Designing a helical minibinder for a Leptospira carrier domain

A serine at the start of a helix, flanked by an aspartate and an isoleucine, marked the binding site on the target, a carrier domain-containing protein from Leptospira. The binder was a helical protein of 79 residues. All structures and outcomes here were computed, and none was measured in the laboratory.

Target sequence: MNETSLMDLRQEIGELVSRVIREGNGREVLVPQDVRLVQQGYLDSISFVNLILIIQEKYNISIDISDLQEDNFGSVSEISNFVLMSKRSQEDPTGKDRFGEN

Starting binder: MSEKERIKERLRRLRERYGEEKFRKAAALLGAMLRSMGVSDEVLEEFKRKLKRAIEEGDDEEFIEVMAEQFEKLLEAEQ

Structure prediction before any mutation:
């Protein structure tokens, strides 16, 4: 169950990364799950920040500075793990809290 | 146009698109990336201090300037 959802996230986030790369240089690139996106040259640093902004909006999550004290955002796999844990810690009220505050 | 000015323009567009709150959180991701590249805690604390000061003073251009300086260094290392 958790592994199935994580695999879905890894695929979705990997596709987002490929899209960001294509917007930057016009090439279709398959991105391995564990590569260091910036350090290994898949994204420049601004494109990486753009990717994270897209992810926060798509999954309706908020990344706090305390979440970033660990090195958790270098690869598709690490980002996917963080997104999954972020949604579970919030028990899924985040998407519904824009108006009603349930 | 200089490389730094191109970086600043890209950053302004991100701020306009996503809003101040989400943009500020993205700046914290830059700090995490610098740590993973082996940047010292002293450098990270100075970066955070400059960003905090810019926010407190409402100086949006200084915030962008501080960000662009770090991104310029990261882009240079990617060459």
């Amino acid at each position: 169950m958790n592994e199935t959802s994580l695999m879905d996230l890894r695929q979705e986030i990997g596709e987002l990364v490929s899209r960001v790369i294509r917007e930057g240089n016009g090439r279709e690139v398959l991105v391995p799950q564990d590569v260091r996106l910036v350090q290994q040259g898949y994204l420049d640093s601004i494109s990486f920040v753009n990717l994270i902004l897209i992810i926060q909006e798509k999954y309706n999550i908020s990344i706090d500075i305390s979440d970033l004290q660990e090195d958790n955002f270098g690869s598709v796999s690490e980002i996917s793990n963080f997104v999954l844990m972020s949604k579970r810690s919030q028990e899924d009220p985040t998407g519904k809290d824009r108006f009603g505050e349930n | 146009m200089s490389e730094k000015e191109r970086i600043k323009e890209r950053l302004r567009r991100l701020r306009e698109r996503y809003g101040e709150e989400k943009f500020r959180k993205a700046a914290a991701l830059l700090g995490a990336m610098l740590r993973s590249m082996g940047v010292s805690d002293e450098v990270l604390e100075e970066f955070k201090r400059k960003l905090k000061r810019a926010i407190e003073e409402g100086d949006d251009e200084e915030f962008i300037e501080v960000m662009a300086e770090q991104f310029e260094k990261l882009l240079e290392a990617e060459q």

The serine was target S45, and its helix continued through the greasy I46, V49, I52 and L53. Binder helices 1, 2 and 4 lay against this region. Each round altered the template, meaning the best design so far, and was compared with it.

Round 1 combined I7L and Y18E in helix 1 with F23W in helix 2, and the modelled interface deteriorated sharply. Binder I7 had rested on target I46 and Y18 on target L53, which F23 only grazed. The variant could not be placed reliably. A charge beside a leucine may have been costly, but the changes were not separated.

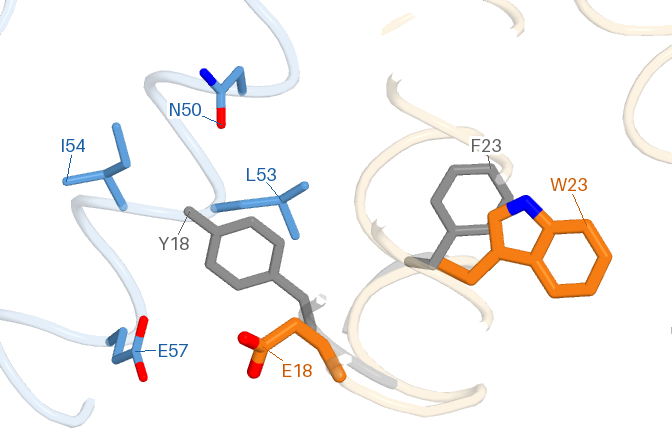
Y18E and F23W laid onto the earlier pose near target N50, L53, I54 and E57, with old side chains gray, new ones orange and target residues blue. The close-ups each come from a single predicted structure, whose polar contacts are dashed; only those that persist from model to model count as bonds in the text.

In round 2, R53E in helix 3 left the modelled interface about as good as before. Neither side chain kept contact with the target, which probably explained why the charge reversal was tolerated. The starting design remained the template.

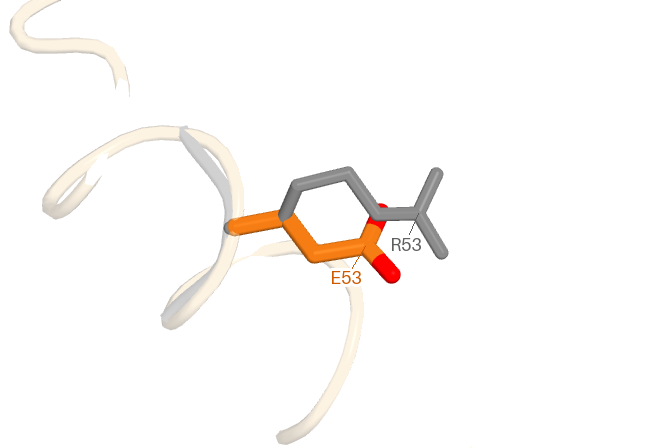
R53E, with the old binder laid onto the new pose and no target residue close enough to draw.

Round 3 tried A26K in helix 2, which was predicted to destabilize the complex. The alanine had sat against target L53, and with lysine the model found no convincing arrangement. A long, charged side chain probably fitted poorly against that nonpolar surface.

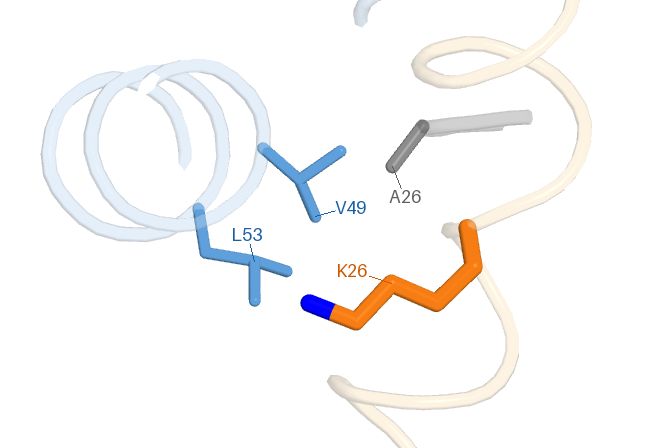
A26K beside target V49 and L53.

With A32M, further along helix 2, round 4 made no appreciable difference to predicted stability. Alanine had touched target L68, and methionine reached target Q69 as well. There seemed to be room for the longer side chain but little reward, and it was not kept.

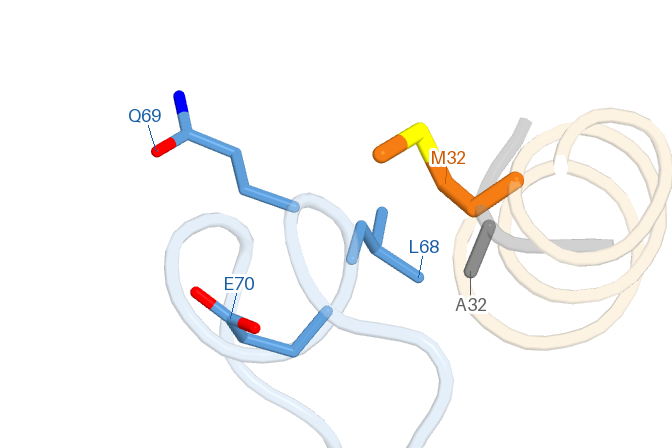
A32M beside target L68, Q69 and E70.

Round 5 made R10V, M37Y and L75F together, and the modelled interface deteriorated. Binder R10 had formed a salt bridge with target D44, hydrogen-bonded to S47 and leaned on I46. Binder M37 had met target Q39, and L75 target D44. No dependable pose emerged. Valine could not supply the arginine's polar bonds, a plausible cause, though either new aromatic ring might have contributed.

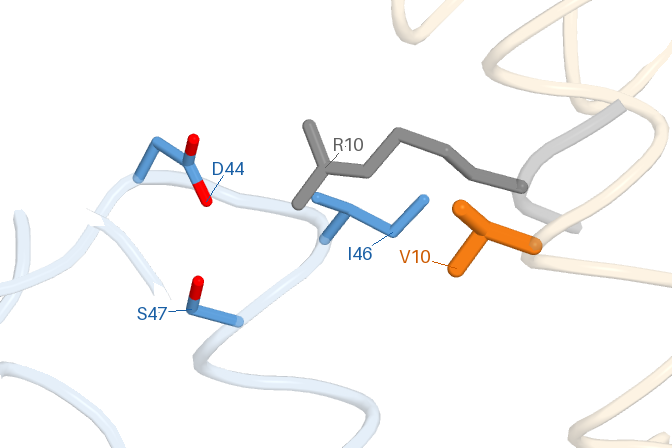
R10V beside target D44, I46 and S47.

Round 6 introduced M33I in helix 2, and the modelled interface improved. Methionine had touched target V38, S45 and F48, whereas isoleucine touched only F48, so the contacts did not explain the gain. A shorter, less flexible side chain may have seated more easily. This design became the template.

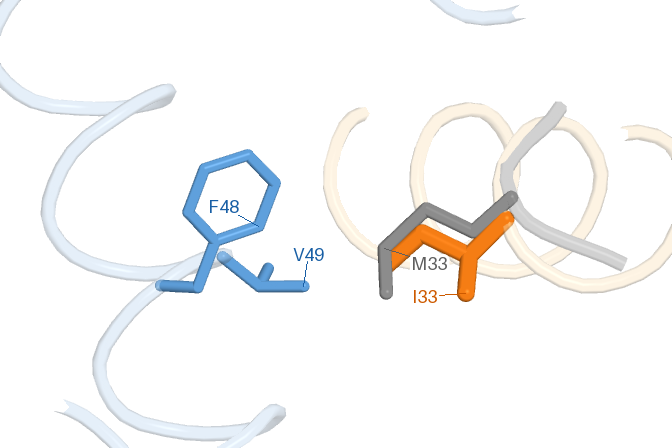
M33I near target F48 and V49, with the old binder laid onto the new pose.

F71T, in helix 4, was predicted in round 7 to destabilize the complex. The phenylalanine had covered target S45, I46 and V49, while threonine reached only I46. Binder Y18 also lost a hydrogen bond to target N50. New packing by binder L14 and E78 apparently did not make up for the missing ring.

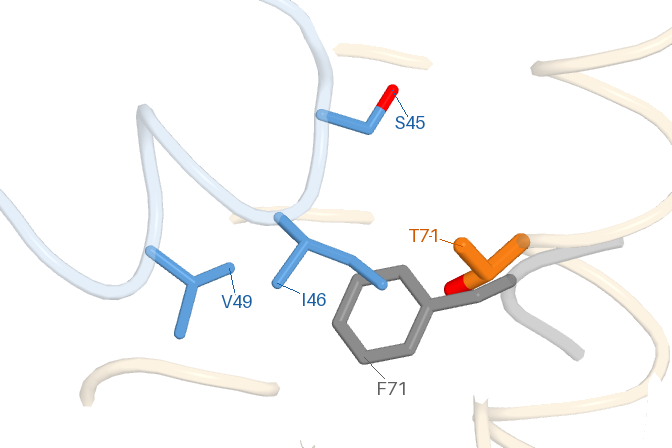
F71T beside target S45, I46 and V49.

Round 8 brought together L29Y, S36V and L74M, and the modelled interface deteriorated badly. Binder L29 had nestled among target V49, I52, I63 and L68. Tyrosine lost V49 but hydrogen-bonded to target Q56 and the I63 backbone. Binder V36 merely brushed target Q39, and M74 kept the leucine's contact with target S45. The new bonds did not rescue the design, and no single change could be blamed.

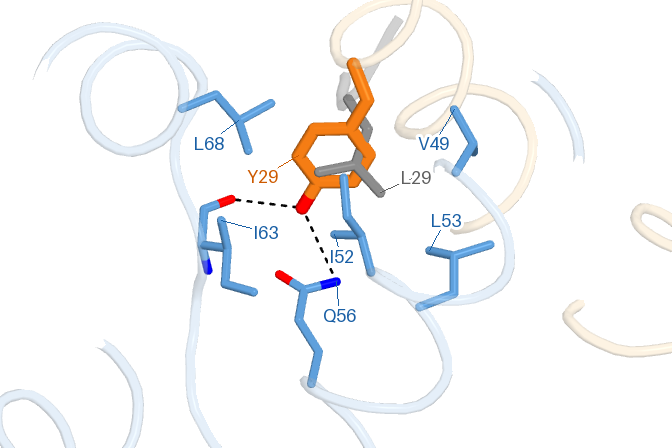
L29Y among target V49, I52, L53, Q56, I63 and L68.

Round 9 tested F71W, which was predicted to destabilize the complex severely. Phenylalanine had fitted over target S45, I46 and V49, but the tryptophan variant had no trustworthy placement. Taken with the threonine result, this suggested a space closely matched to a phenyl ring.

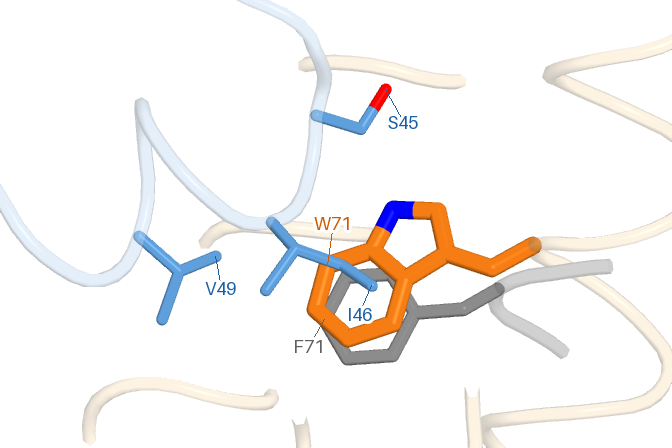
F71W beside target S45, I46 and V49.

In round 10, K22H in helix 2 was predicted to stabilize the complex. Lysine had only skimmed target L53, whereas histidine lay against it and hydrogen-bonded to target N50. A compact polar ring seemed to suit this meeting of an amide and a leucine. The pose also shifted: binder Y18 traded its hydrogen bond with target N50 for one with target E23, and binder K25 settled on target L53. The change joined M33I in the template.

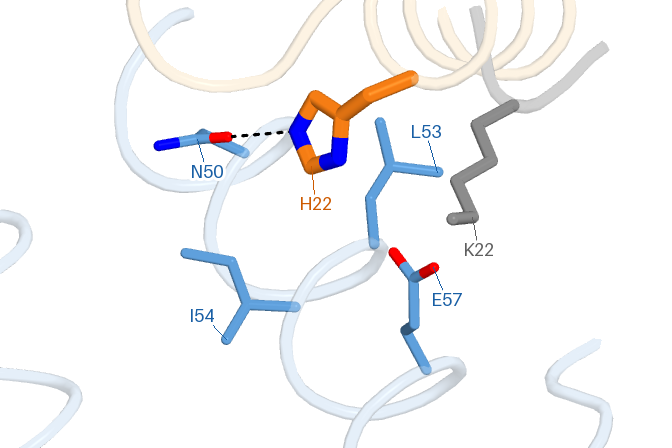
K22H beside target N50, L53, I54 and E57.

The modelled interface deteriorated with G31I, the helix 2 change of round 11. Neither residue had lasting contact with the target, so the contacts offered no explanation. The added bulk may have disturbed the binder's own packing.

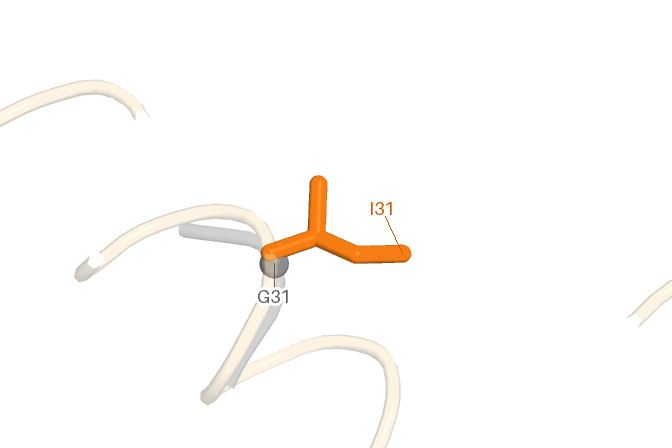
G31I, with no target residue close enough to draw.

Round 12 made R10F alone, and it was predicted to destabilize the complex greatly. The arginine had lain along target G24 and I46 while pairing with D44 and bonding to S47. With phenylalanine, the binder's position became uncertain. As with valine earlier, a nonpolar side chain could not replace those polar bonds, which pointed to a need for the charged group.

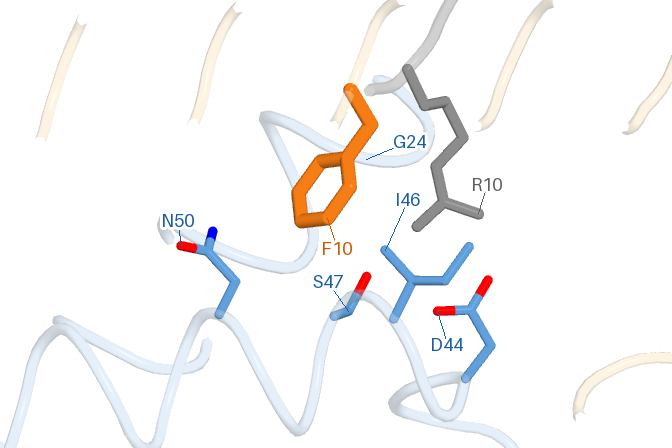
R10F among target G24, D44, I46, S47 and N50.

Under L11Y, next door in helix 1, the modelled interface deteriorated steeply in round 13. Leucine had made only glancing contact with target I46, and the tyrosine variant gave no reliable pose. So slight a contact hardly explained the loss, though a larger ring might have crowded the binder's helices.

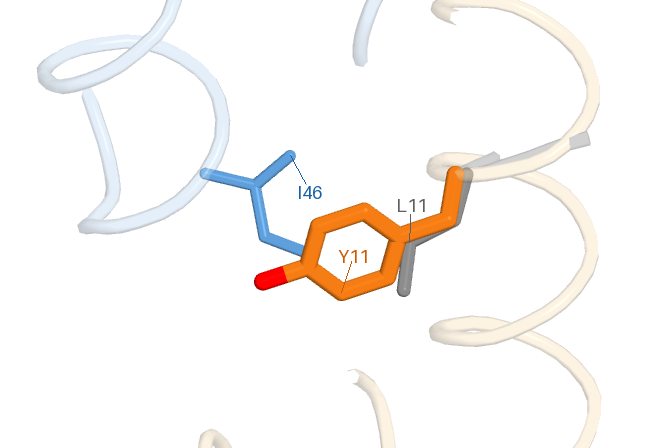
L11Y laid onto the earlier pose, near target I46.

Round 14 tried L29I, which was predicted to destabilize the complex strongly. Isoleucine kept the leucine's contacts with target V49, I52 and L53 and added L68, while binder Y18 stopped packing against target E23. These differences did not account for so large a drop. With the tyrosine design also faring poorly, leucine's particular shape seemed to matter.

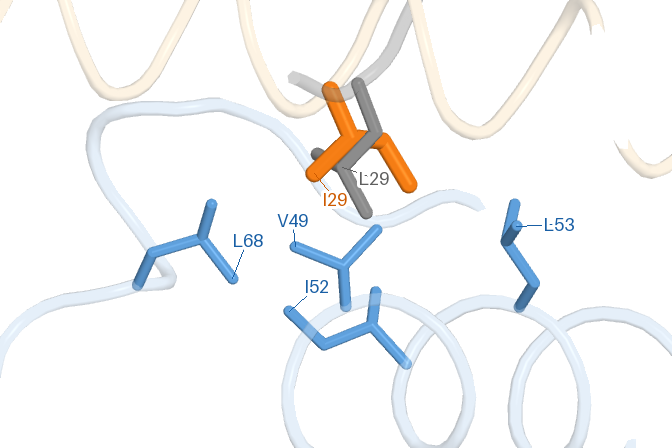
L29I among target V49, I52, L53 and L68.

Round 15 combined E16R, F23L and L75E, and the modelled interface improved. Binder positions 16 and 23 had no sustained target contact before or after. L75 in helix 4 had rested on target D44, and glutamate instead hydrogen-bonded to the side chain and backbone of target S45, while binder E78 lost a bond to that serine. A carboxylate suits the exposed backbone amides at the start of a helix, which may have outweighed the like charge of D44 nearby. No change could be credited alone, and all three entered the template.

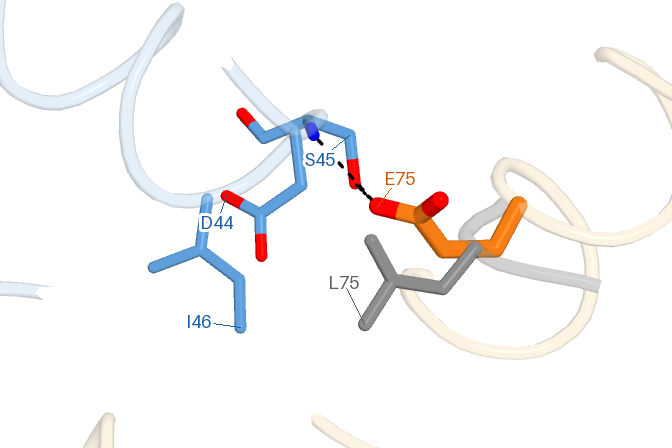
L75E beside target D44, S45 and I46.

A32G, in round 16, left predicted stability essentially unchanged. Glycine kept little of the alanine's contact with target I65. Binder S36 also lost I65, while binder I33 gained target L68. As with methionine, side chain size here seemed to matter little, and the template kept alanine.

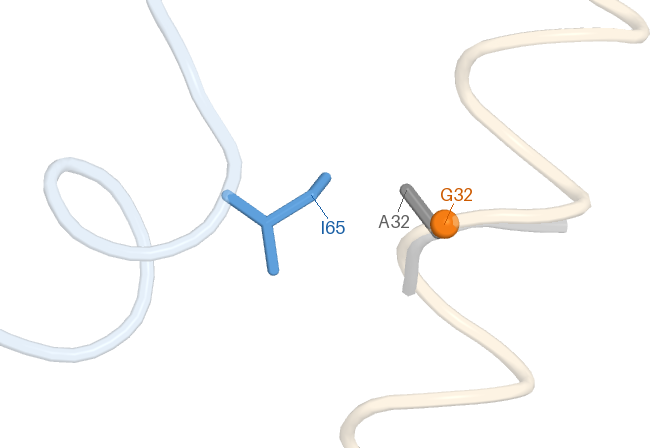
A32G beside target I65.

Round 17 joined S2T, A32G and S36A, and the modelled interface neither improved nor deteriorated noticeably. Position 2, in the binder's opening loop, stayed clear of the target. G32 again only grazed target I65, and A36 kept the serine's contact with target Q69 but not I65. This edge appeared forgiving, and the template stood.

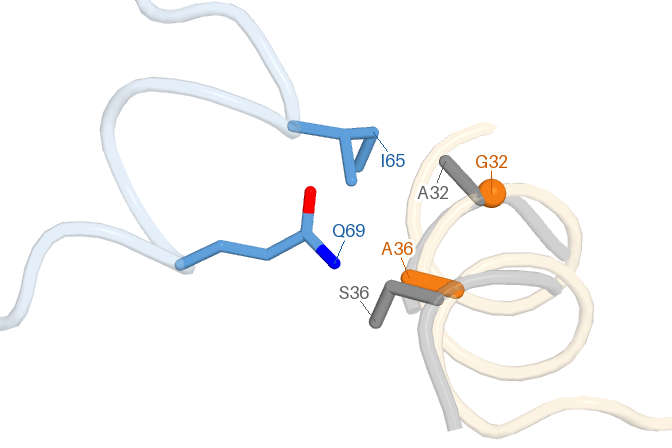
S36A and A32G near target I65 and Q69.

In round 18, V43E and E46D in helix 3 and E76A in helix 4 had no clear effect on the modelled interface. None of these binder positions engaged the target before or after, and binder S36 lost touch with target Q69 at no evident cost. The changes were not adopted.

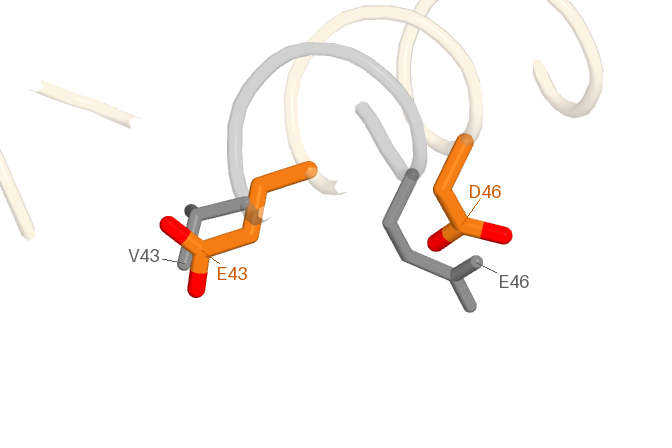
V43E and E46D, with no target residue close enough to draw.

Round 19 took E76A by itself, and predicted stability again held level. Neither glutamate nor alanine held any contact with the target, and binder S36 again let go of target Q69. The charge seemed dispensable, but the template was left as it was.

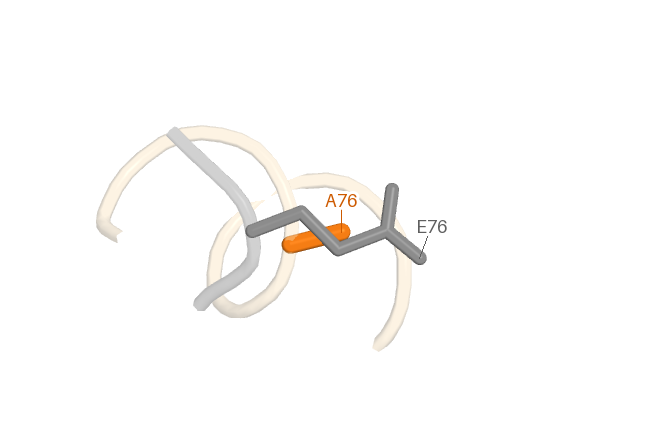
E76A, with no target residue close enough to draw.

The best design came from round 15 and carried E16R, K22H, F23L, M33I and L75E. Its modelled interface was confidently placed and greatly improved over the start.

Final binder: MSEKERIKERLRRLRRRYGEEHLRKAAALLGAILRSMGVSDEVLEEFKRKLKRAIEEGDDEEFIEVMAEQFEKLEEAEQ

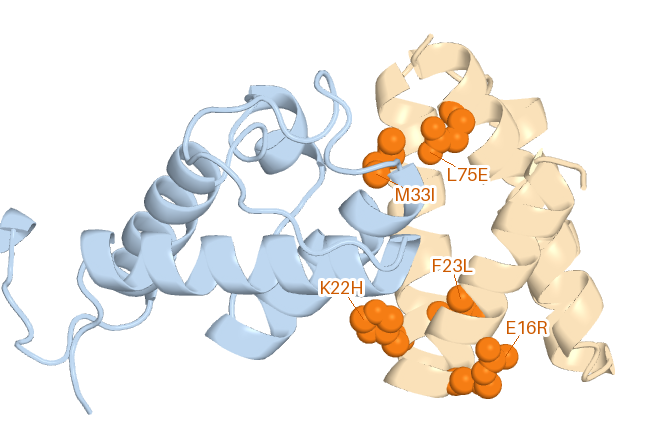
The whole final complex, with the target pale blue, the binder pale orange and side chains that differ from the start as orange spheres.

For this target, the predictions favored closely fitted nonpolar side chains with polar partners around them. On the binder, that meant phenylalanine at 71 over target S45, I46 and V49, leucine at 29 against target V49, I52 and L53, and isoleucine over methionine at 33. They favored arginine at 10 for target D44 and S47, and histidine at 22 for target N50 and L53. Binder R17 and Y18 also engaged target E23 in the final model. Glutamate at 75 suited target S45, although it was tested only alongside other changes.

The predictions argued against a nonpolar residue at binder position 10, threonine or tryptophan at 71, and even isoleucine at 29. They also disfavored the bulkier residues tried at 11, 26 and 31, where target contact was modest or absent. Binder positions 32, 53 and 76 accepted the substitutions tried but offered no predicted gain.